# Substitutions in an antibody Fv modelled against oak phloem protein 2

Target, phloem protein 2 from Quercus: MLFARELTIDWGDNSEYWIWTYDKDASGEDIEVAELLKVCWLKITGMIWTVNLSPGTLYEIIFVVKVKEGSNISNFPLHLIIGPQHLERITRHHSLEEDALGNWIEIQVGEFKMSPEMVGNLNFSLEEGTPEWKHGLLVKCAIIRPKN

Starting Fv: VH: DVQLQESGPSLVKPSQTLSLTCSVTGDYVDSNVWSWIRKFPGNRLEYMGYVGPGNGAFYNPSLKSRISITRDTSKNQYYLDLNSVTTEDTATYYCANGETKYWGQGTLVTVSA VL: DIVLTQSPATLSVTPGNSVSLSCRASQSTGKLLHWYQQKSHESPRLLIKFRSQLVSGIPSRFSGSGSGTDFTLSINSVETEDFGMYFCQQALLYQITFGGGTKLEIK

Backbone model:
Amino acid sequence: MLFARELTIDWGDNSEYWIWTYDKDASGEDIEVAELLKVCWLKITGMIWTVNLSPGTLYEIIFVVKVKEGSNISNFPLHLIIGPQHLERITRHHSLEEDALGNWIEIQVGEFKMSPEMVGNLNFSLEEGTPEWKHGLLVKCAIIRPKN
Amino acid sequence: DVQLQESGPSLVKPSQTLSLTCSVTGDYVDSNVWSWIRKFPGNRLEYMGYVGPGNGAFYNPSLKSRISITRDTSKNQYYLDLNSVTTEDTATYYCANGETKYWGQGTLVTVSA
Amino acid sequence: DIVLTQSPATLSVTPGNSVSLSCRASQSTGKLLHWYQQKSHESPRLLIKFRSQLVSGIPSRFSGSGSGTDFTLSINSVETEDFGMYFCQQALLYQITFGGGTKLEIK
């Protein structure tokens, strides 16, 4: 698990563009989350060290996000990217829906099978770069877990 | 309330650089996103790119080696430079804000020997 | 690359009748699909953004709909000022592209 502070959030340290607030995790503990105030180029990047992942296991990468009331983020298909470490970039897109309003939801970035060419640093990202200001996305964490 | 106006040459020779200016009133060039779009003969529109505050610029991949979009906050202007033009760059060039709600009137640029 | 195919290329209509203009994307664009009008000797005019959101100042006779790869601009009771070119535009994958346009003309 990568908490929001362990992600690279473009302009994430600029209070004009992002603010940092607290929310509860599943156990009721306070965790720091990132709230998007405004950007045109939305980019959130995570990196994982894959050396300890089980060979042959199918893994999924997930961002945990929430949509604030009044957000325009659902208008923008979010680009969800794995790579390119030593492999071709795996890209998909996802549009947030009404169920994300006020609720923490999981959005799958993608899946990969752990293999020797996946050993090392693996980057993944959530991006949107159209020339319109985006606001009201909250980011809690990223999760890497086995998928059956 | 926001107004954009293109200015620059109407005729450019092949292999030269096409340079256009967009003057912005009613908004600040350093606080928003600003685009260039062109319309070819035959009514085909092409999005060329944009420049944004603190985010740099985005360029259409088909133009990336030839295009530059920059801004001057002191004059409240932003610019298009398109290098190595050919007759196929003959078009009406528009400046527009990032949401493409406010457009300039367009300026026809002909590329001809 | 996402290709937008607009149909028909030309649509002739008598003022007062309603029309629908089609834009088909080669892959899903989600809500990131916009519609523009361009009359002769004028700049493009944004009509609909994000598939169905009417832009402030645009008459309510214009509406947008669709999902997936199939999108429609509808004009209820066409007026004489509505004749001109109509373009759809998508911005998926940072490749902002326009459709080839539909010419709306008087019948």

The site consisted mostly of target loops. The heavy chain faced an aromatic region around target W11, Y17, C40, W41 and W133, while the light chain covered target N75, F76, P77, H79 and H93. Both met the target stretch from E127 to E132.

Residues are numbered sequentially along each chain, and binder positions are marked heavy or light. Every structure and binding outcome described here was computed, and none was measured. Each mutant was compared with the parent sequence, meaning the best design up to that point.

## Light L93H

Light L93H left the prediction essentially unchanged. In CDR-L3, leucine had rested against target H79, whereas histidine lay against target H93, and the hydrogen bond from light Q53 to target N75 disappeared. Exchanging one neighbour for another apparently offered no advantage, so leucine was kept.

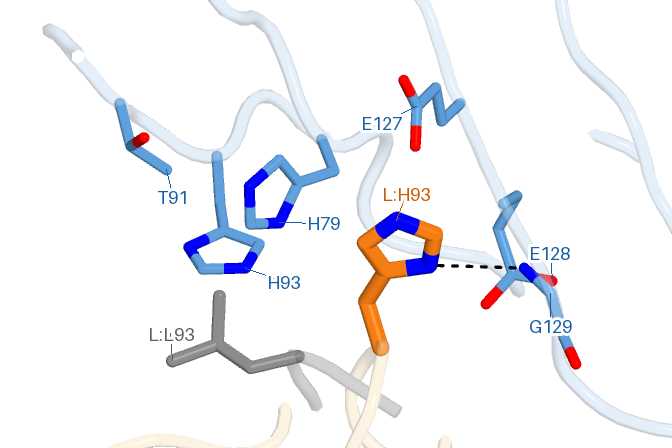
Light L93H is shown near target H79 and H93, with the old side chain gray, the new one orange and target residues blue. The close-ups each come from a single predicted structure, whose polar contacts are dashed; the text counts only contacts that most of the models share.

## Light L32Q

Light L32Q gave a predicted loss. This CDR-L1 leucine had contacted target F76 and P77, and with glutamine the complex could not be modelled reliably. A polar amide was probably a poor match for those nonpolar rings.

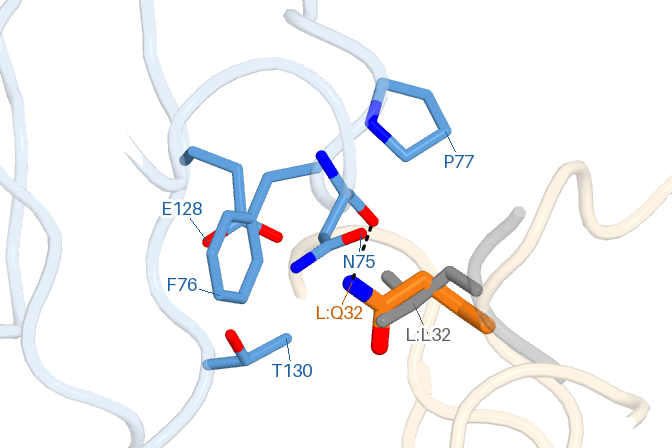
Light L32Q is shown with target N75, F76 and P77.

## Light L32Y

Light L32Y came out far behind in the prediction, again without a dependable binding geometry. Tyrosine can pack well against phenylalanine and proline, but it may have been too large here. Together, the two replacements suggested that target F76 and P77 suited a nonpolar partner of moderate size, and leucine stayed.

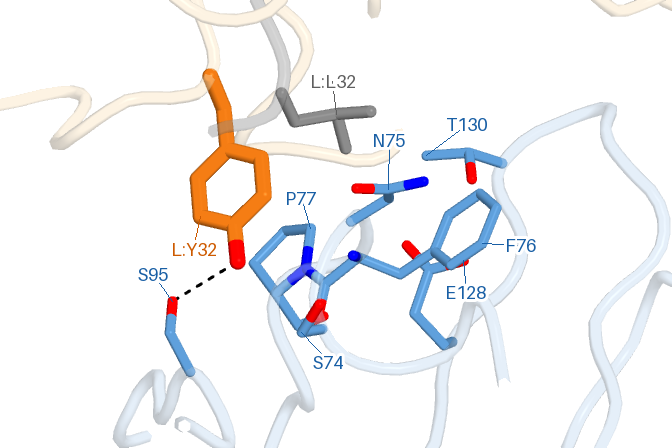
Light L32Y is shown among target N75, F76, P77 and T130.

## Light S28G

With light S28G, the prediction was about level with the parent sequence. The CDR-L1 serine had only grazed target H93, and glycine made no persistent contact. Little seemed to depend on this peripheral side chain, and the substitution was not adopted.

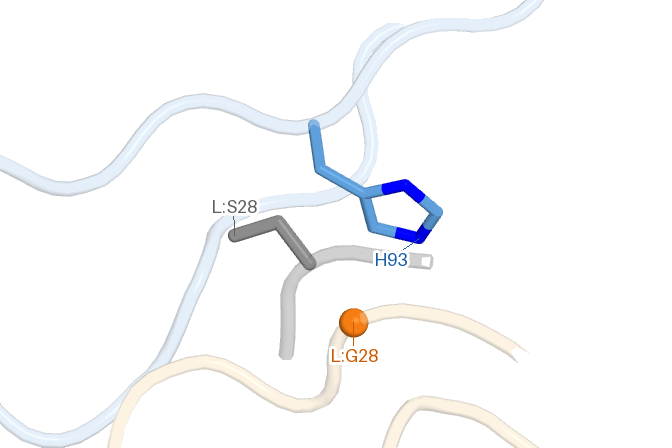
Light S28G is shown with target H93.

## Heavy G52H + P53Y + G56R

Heavy G52H + P53Y + G56R produced a predicted gain and became the parent sequence. In CDR-H2, heavy G52 had lacked a stable contact, and heavy G56 had only brushed target W41. Their replacements, histidine and arginine, lay against target W11 and W41, respectively. Heavy P53 had contacted target W133, while tyrosine also reached target W11, Y17 and C40 and hydrogen-bonded to that cysteine's backbone.

Elsewhere, heavy E99 gained contact with target W133, and light H34 formed a hydrogen bond to target E132. The larger side chains probably helped by covering exposed aromatic surface, although no single substitution could be credited.

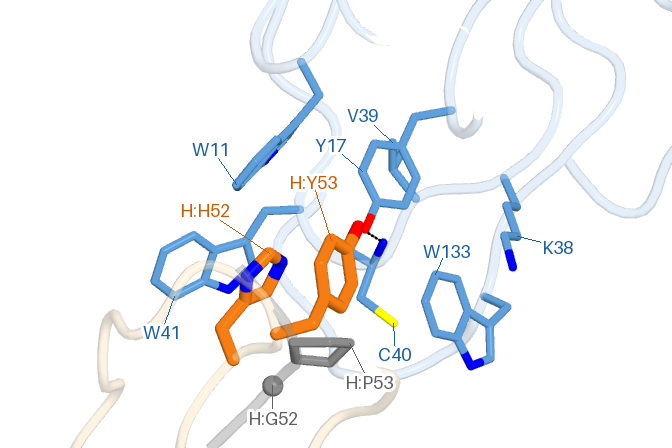
Heavy G52H + P53Y is shown with target W11, Y17, C40, W41 and W133.

## Heavy Y53W

A large predicted loss followed heavy Y53W, and tyrosine was retained. No reliable complex emerged to compare with the tyrosine's fit among target W11, Y17, C40 and W133. Tryptophan is bulkier and lacks the hydroxyl, so shape and hydrogen bonding may have mattered more than aromatic character alone.

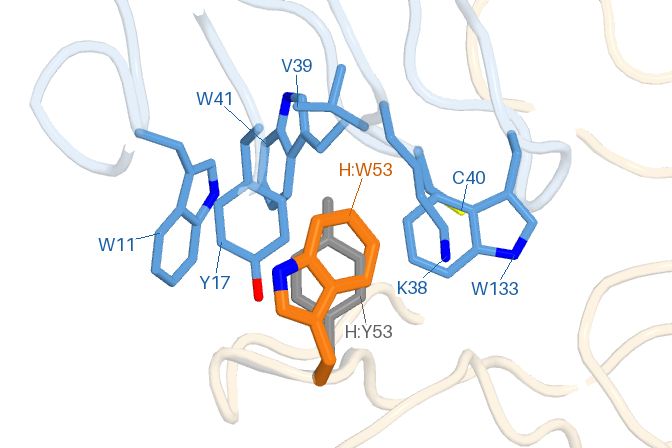
Heavy Y53W is shown among target W11, Y17, C40 and W133.

## Heavy G54A

Heavy G54A came out behind in the prediction. Alanine made fuller contact with target W11 than the CDR-H2 glycine had, so the contacts did not explain the result. The loop may have needed a backbone conformation more accessible to glycine, which was kept.

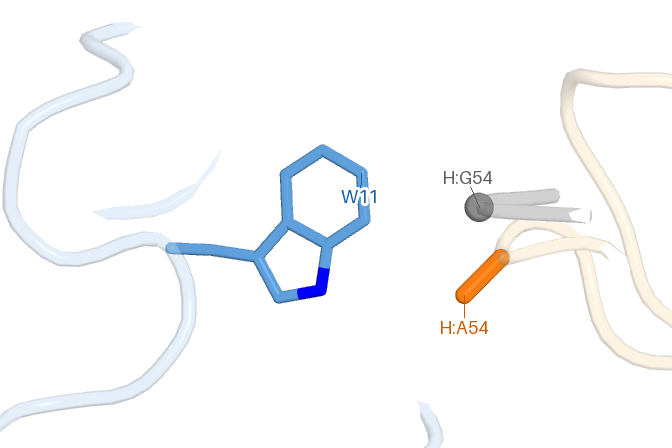
Heavy G54A is shown beside target W11.

## Light K49F

Light K49F caused a large predicted loss and was dropped. This framework lysine had formed a salt bridge with target E132, and the mutant could not be placed on the target with confidence. Phenylalanine offers a carboxylate no countercharge, which suggested that the ionic pairing mattered even though it lay outside the CDRs.

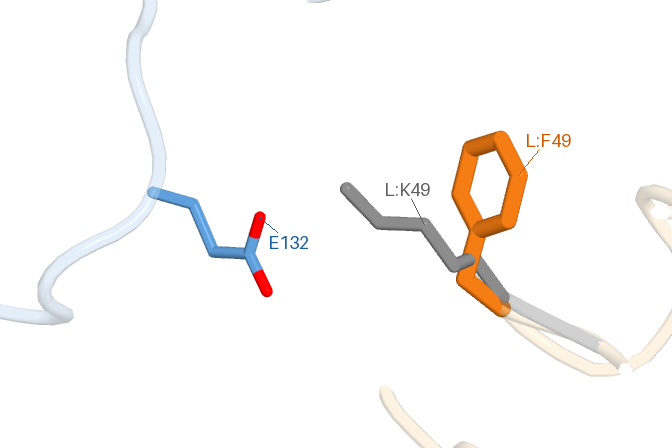
Light K49F is shown with target E132, with the mutant superimposed on the pose of the parent sequence.

## Light T29S

Light T29S made no appreciable difference to the prediction. Threonine and serine both just skimmed target P77 from CDR-L1, so the methyl group that distinguishes them appeared unimportant. Threonine remained.

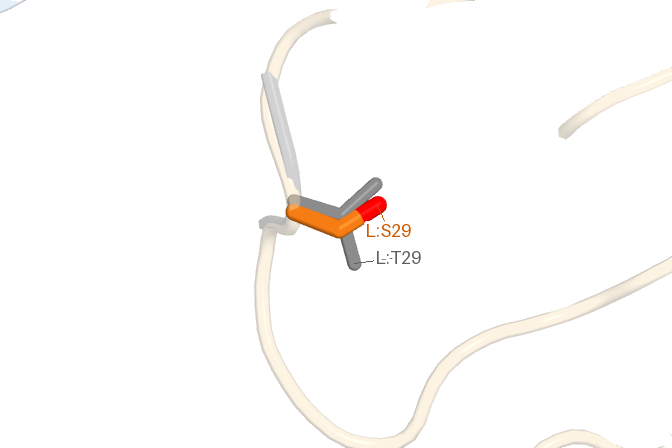
Light T29S is shown with no target residue near enough to draw.

## Heavy Y53T + R56Y + F58N

Heavy Y53T + R56Y + F58N resulted in a predicted loss. Threonine kept only marginal contact with target W11 and Y17, giving up the tyrosine's broad packing and backbone hydrogen bond. The new heavy Y56 met target W11, where arginine had met target W41, and heavy N58 scarcely reached target W41, against which phenylalanine had rested.

Heavy H52 gained contact with target C40, as did light Y94 with target W41, but heavy E99 lost its packing against target W133. Replacing two CDR-H2 rings with small polar groups plausibly outweighed the additions, though the effects were not separated. None of the three was kept.

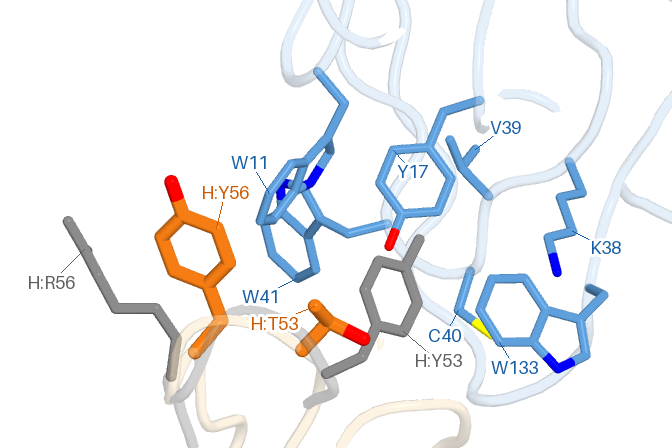
Heavy Y53T + R56Y is shown with target W11, Y17, C40, W41 and W133.

## Light L92F

Light L92F came out ahead in the prediction and was carried forward. Leucine and phenylalanine at this CDR-L3 position both contacted target P77 and H93, so no new partner accounted for the gain. A flat ring may have fitted the proline and imidazole surfaces better than a branched side chain.

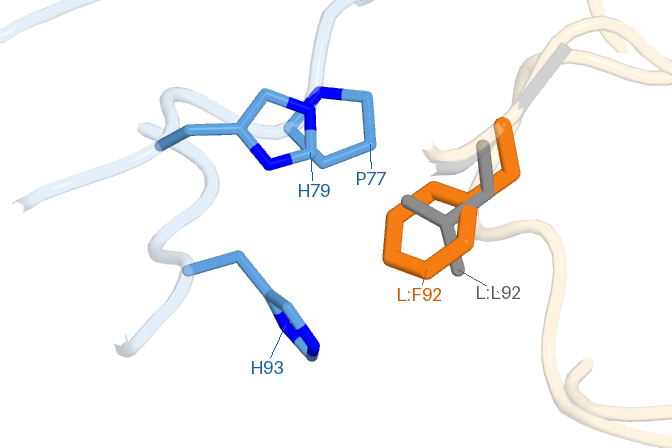
Light L92F is shown with target P77, H79 and H93.

## Heavy R56T + heavy E99P + light F50Y

Combining heavy R56T + heavy E99P + light F50Y led to a predicted loss. Threonine preserved the contact with target W41. In CDR-L2, tyrosine kept the phenylalanine's contacts with target N75, F76 and E132 and added a hydrogen bond to the last. In CDR-H3, however, proline only grazed target P131, whereas glutamate had lain against target E132 and W133 and hydrogen-bonded to the tryptophan's backbone.

The salt bridge from light K49 to target E132 also vanished. The new hydrogen bond and the removal of a nearby like charge apparently failed to compensate. The set was dropped, with no one substitution shown to be responsible.

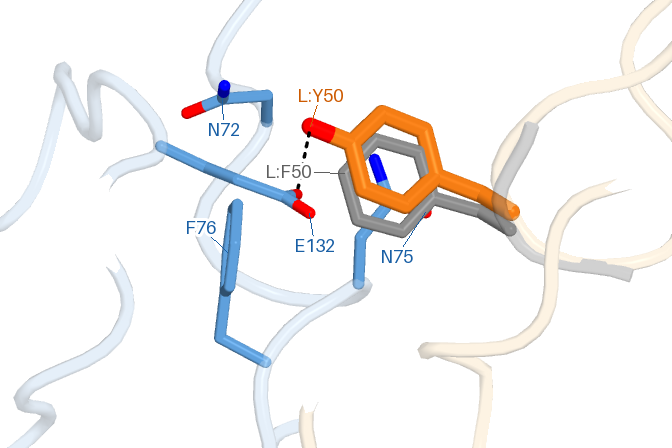
Light F50Y is shown with target N75, F76 and E132.

## Heavy E99Y

Heavy E99Y fell far behind in the prediction. Tyrosine still touched target E132 and removed the close approach of two negative charges, but it lost both the packing and the backbone hydrogen bond with target W133. Light H34 also lost its hydrogen bond to target E132. As the proline-containing mutant had hinted, the glutamate's interactions seemed to outweigh its charge repulsion, and it was retained.

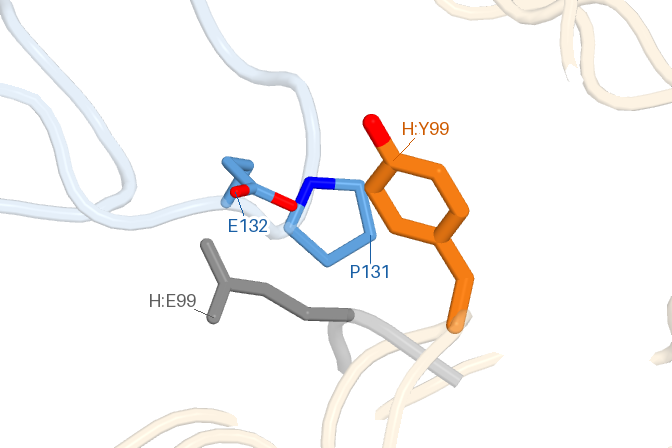
Heavy E99Y is shown with target P131 and E132, with the previous binder superimposed on the mutant's pose.

## Light G30Y

Light G30Y yielded a predicted gain and entered the parent sequence. Glycine had made no lasting contact from this CDR-L1 position, while tyrosine settled against target P77. Aromatic rings often pair favorably with proline, and this one probably extended the cover provided by light L32 and light F92.

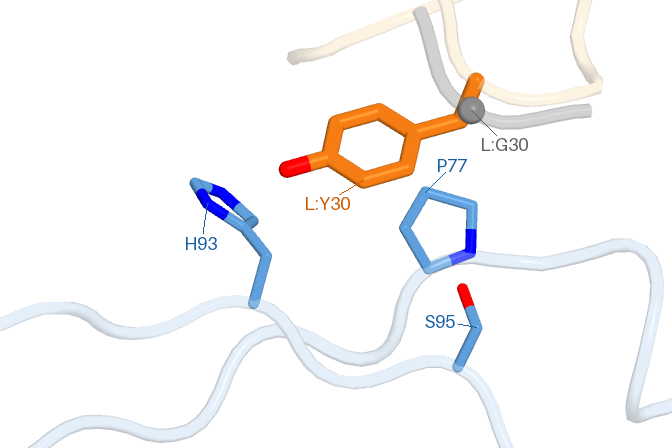
Light G30Y is shown with target P77, H93 and S95.

## Heavy S31R + light Y30R + light F50T

Heavy S31R + light Y30R + light F50T showed a large predicted loss and was not kept. In CDR-H1, arginine hardly reached target W133, like the serine before it. Light R30 exchanged contact with target P77 for packing and a hydrogen bond at target S95, plus a salt bridge to target E97. Light T50 retained target N75 but lost target F76 and E132.

Heavy F58 gained contact with target W41, and light L32 with target N75, while heavy E99 lost its proximity to target E132 and its bond to the target W133 backbone. The new interactions apparently could not replace that bond and the aromatic packing, although the individual contributions remained unresolved.

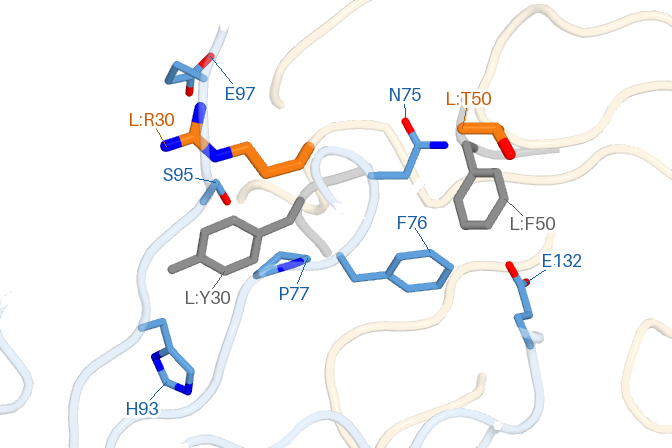
Light Y30R + F50T is shown with target N75, F76, P77, S95, E97 and E132.

## The resulting design and what the target favored

The best design carried heavy G52H + P53Y + G56R and light G30Y + L92F. It came out far ahead of the starting Fv in the prediction, with a confidently modelled interface.

Final Fv: VH: DVQLQESGPSLVKPSQTLSLTCSVTGDYVDSNVWSWIRKFPGNRLEYMGYVHYGNRAFYNPSLKSRISITRDTSKNQYYLDLNSVTTEDTATYYCANGETKYWGQGTLVTVSA VL: DIVLTQSPATLSVTPGNSVSLSCRASQSTYKLLHWYQQKSHESPRLLIKFRSQLVSGIPSRFSGSGSGTDFTLSINSVETEDFGMYFCQQAFLYQITFGGGTKLEIK

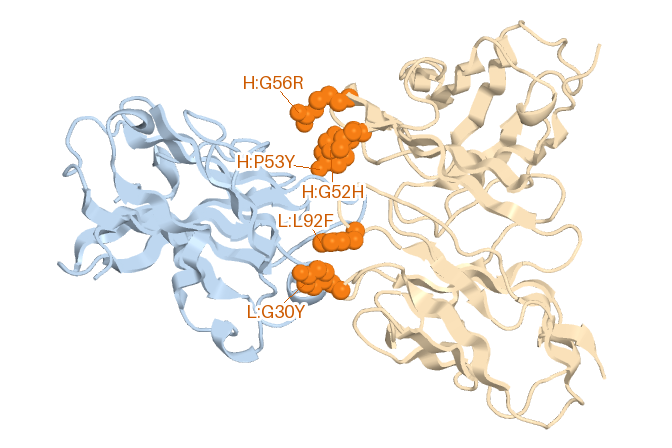
The whole final complex is shown with the target pale blue, the binder pale orange and side chains that differ from the start as orange spheres.

The predictions favored covering two target patches with rings. Around target W11, Y17, C40, W41 and W133, they favored heavy Y53 together with heavy H52 and heavy R56, alongside the unchanged heavy Y50. Around target N75, F76 and P77, they favored aromatics at light 30 and 92, leucine at light 32 and probably a ring at light 50. Between the patches, they favored lysine at light 49, paired with target E132, and glutamate at heavy 99, bonded to the target W133 backbone.

Added bulk was not always favored. The predictions argued against tryptophan at heavy 53, alanine at heavy 54, tyrosine or glutamine at light 32, and aromatic replacements for light K49 or heavy E99. They also disfavored combinations that gained polar contacts at the expense of established packing.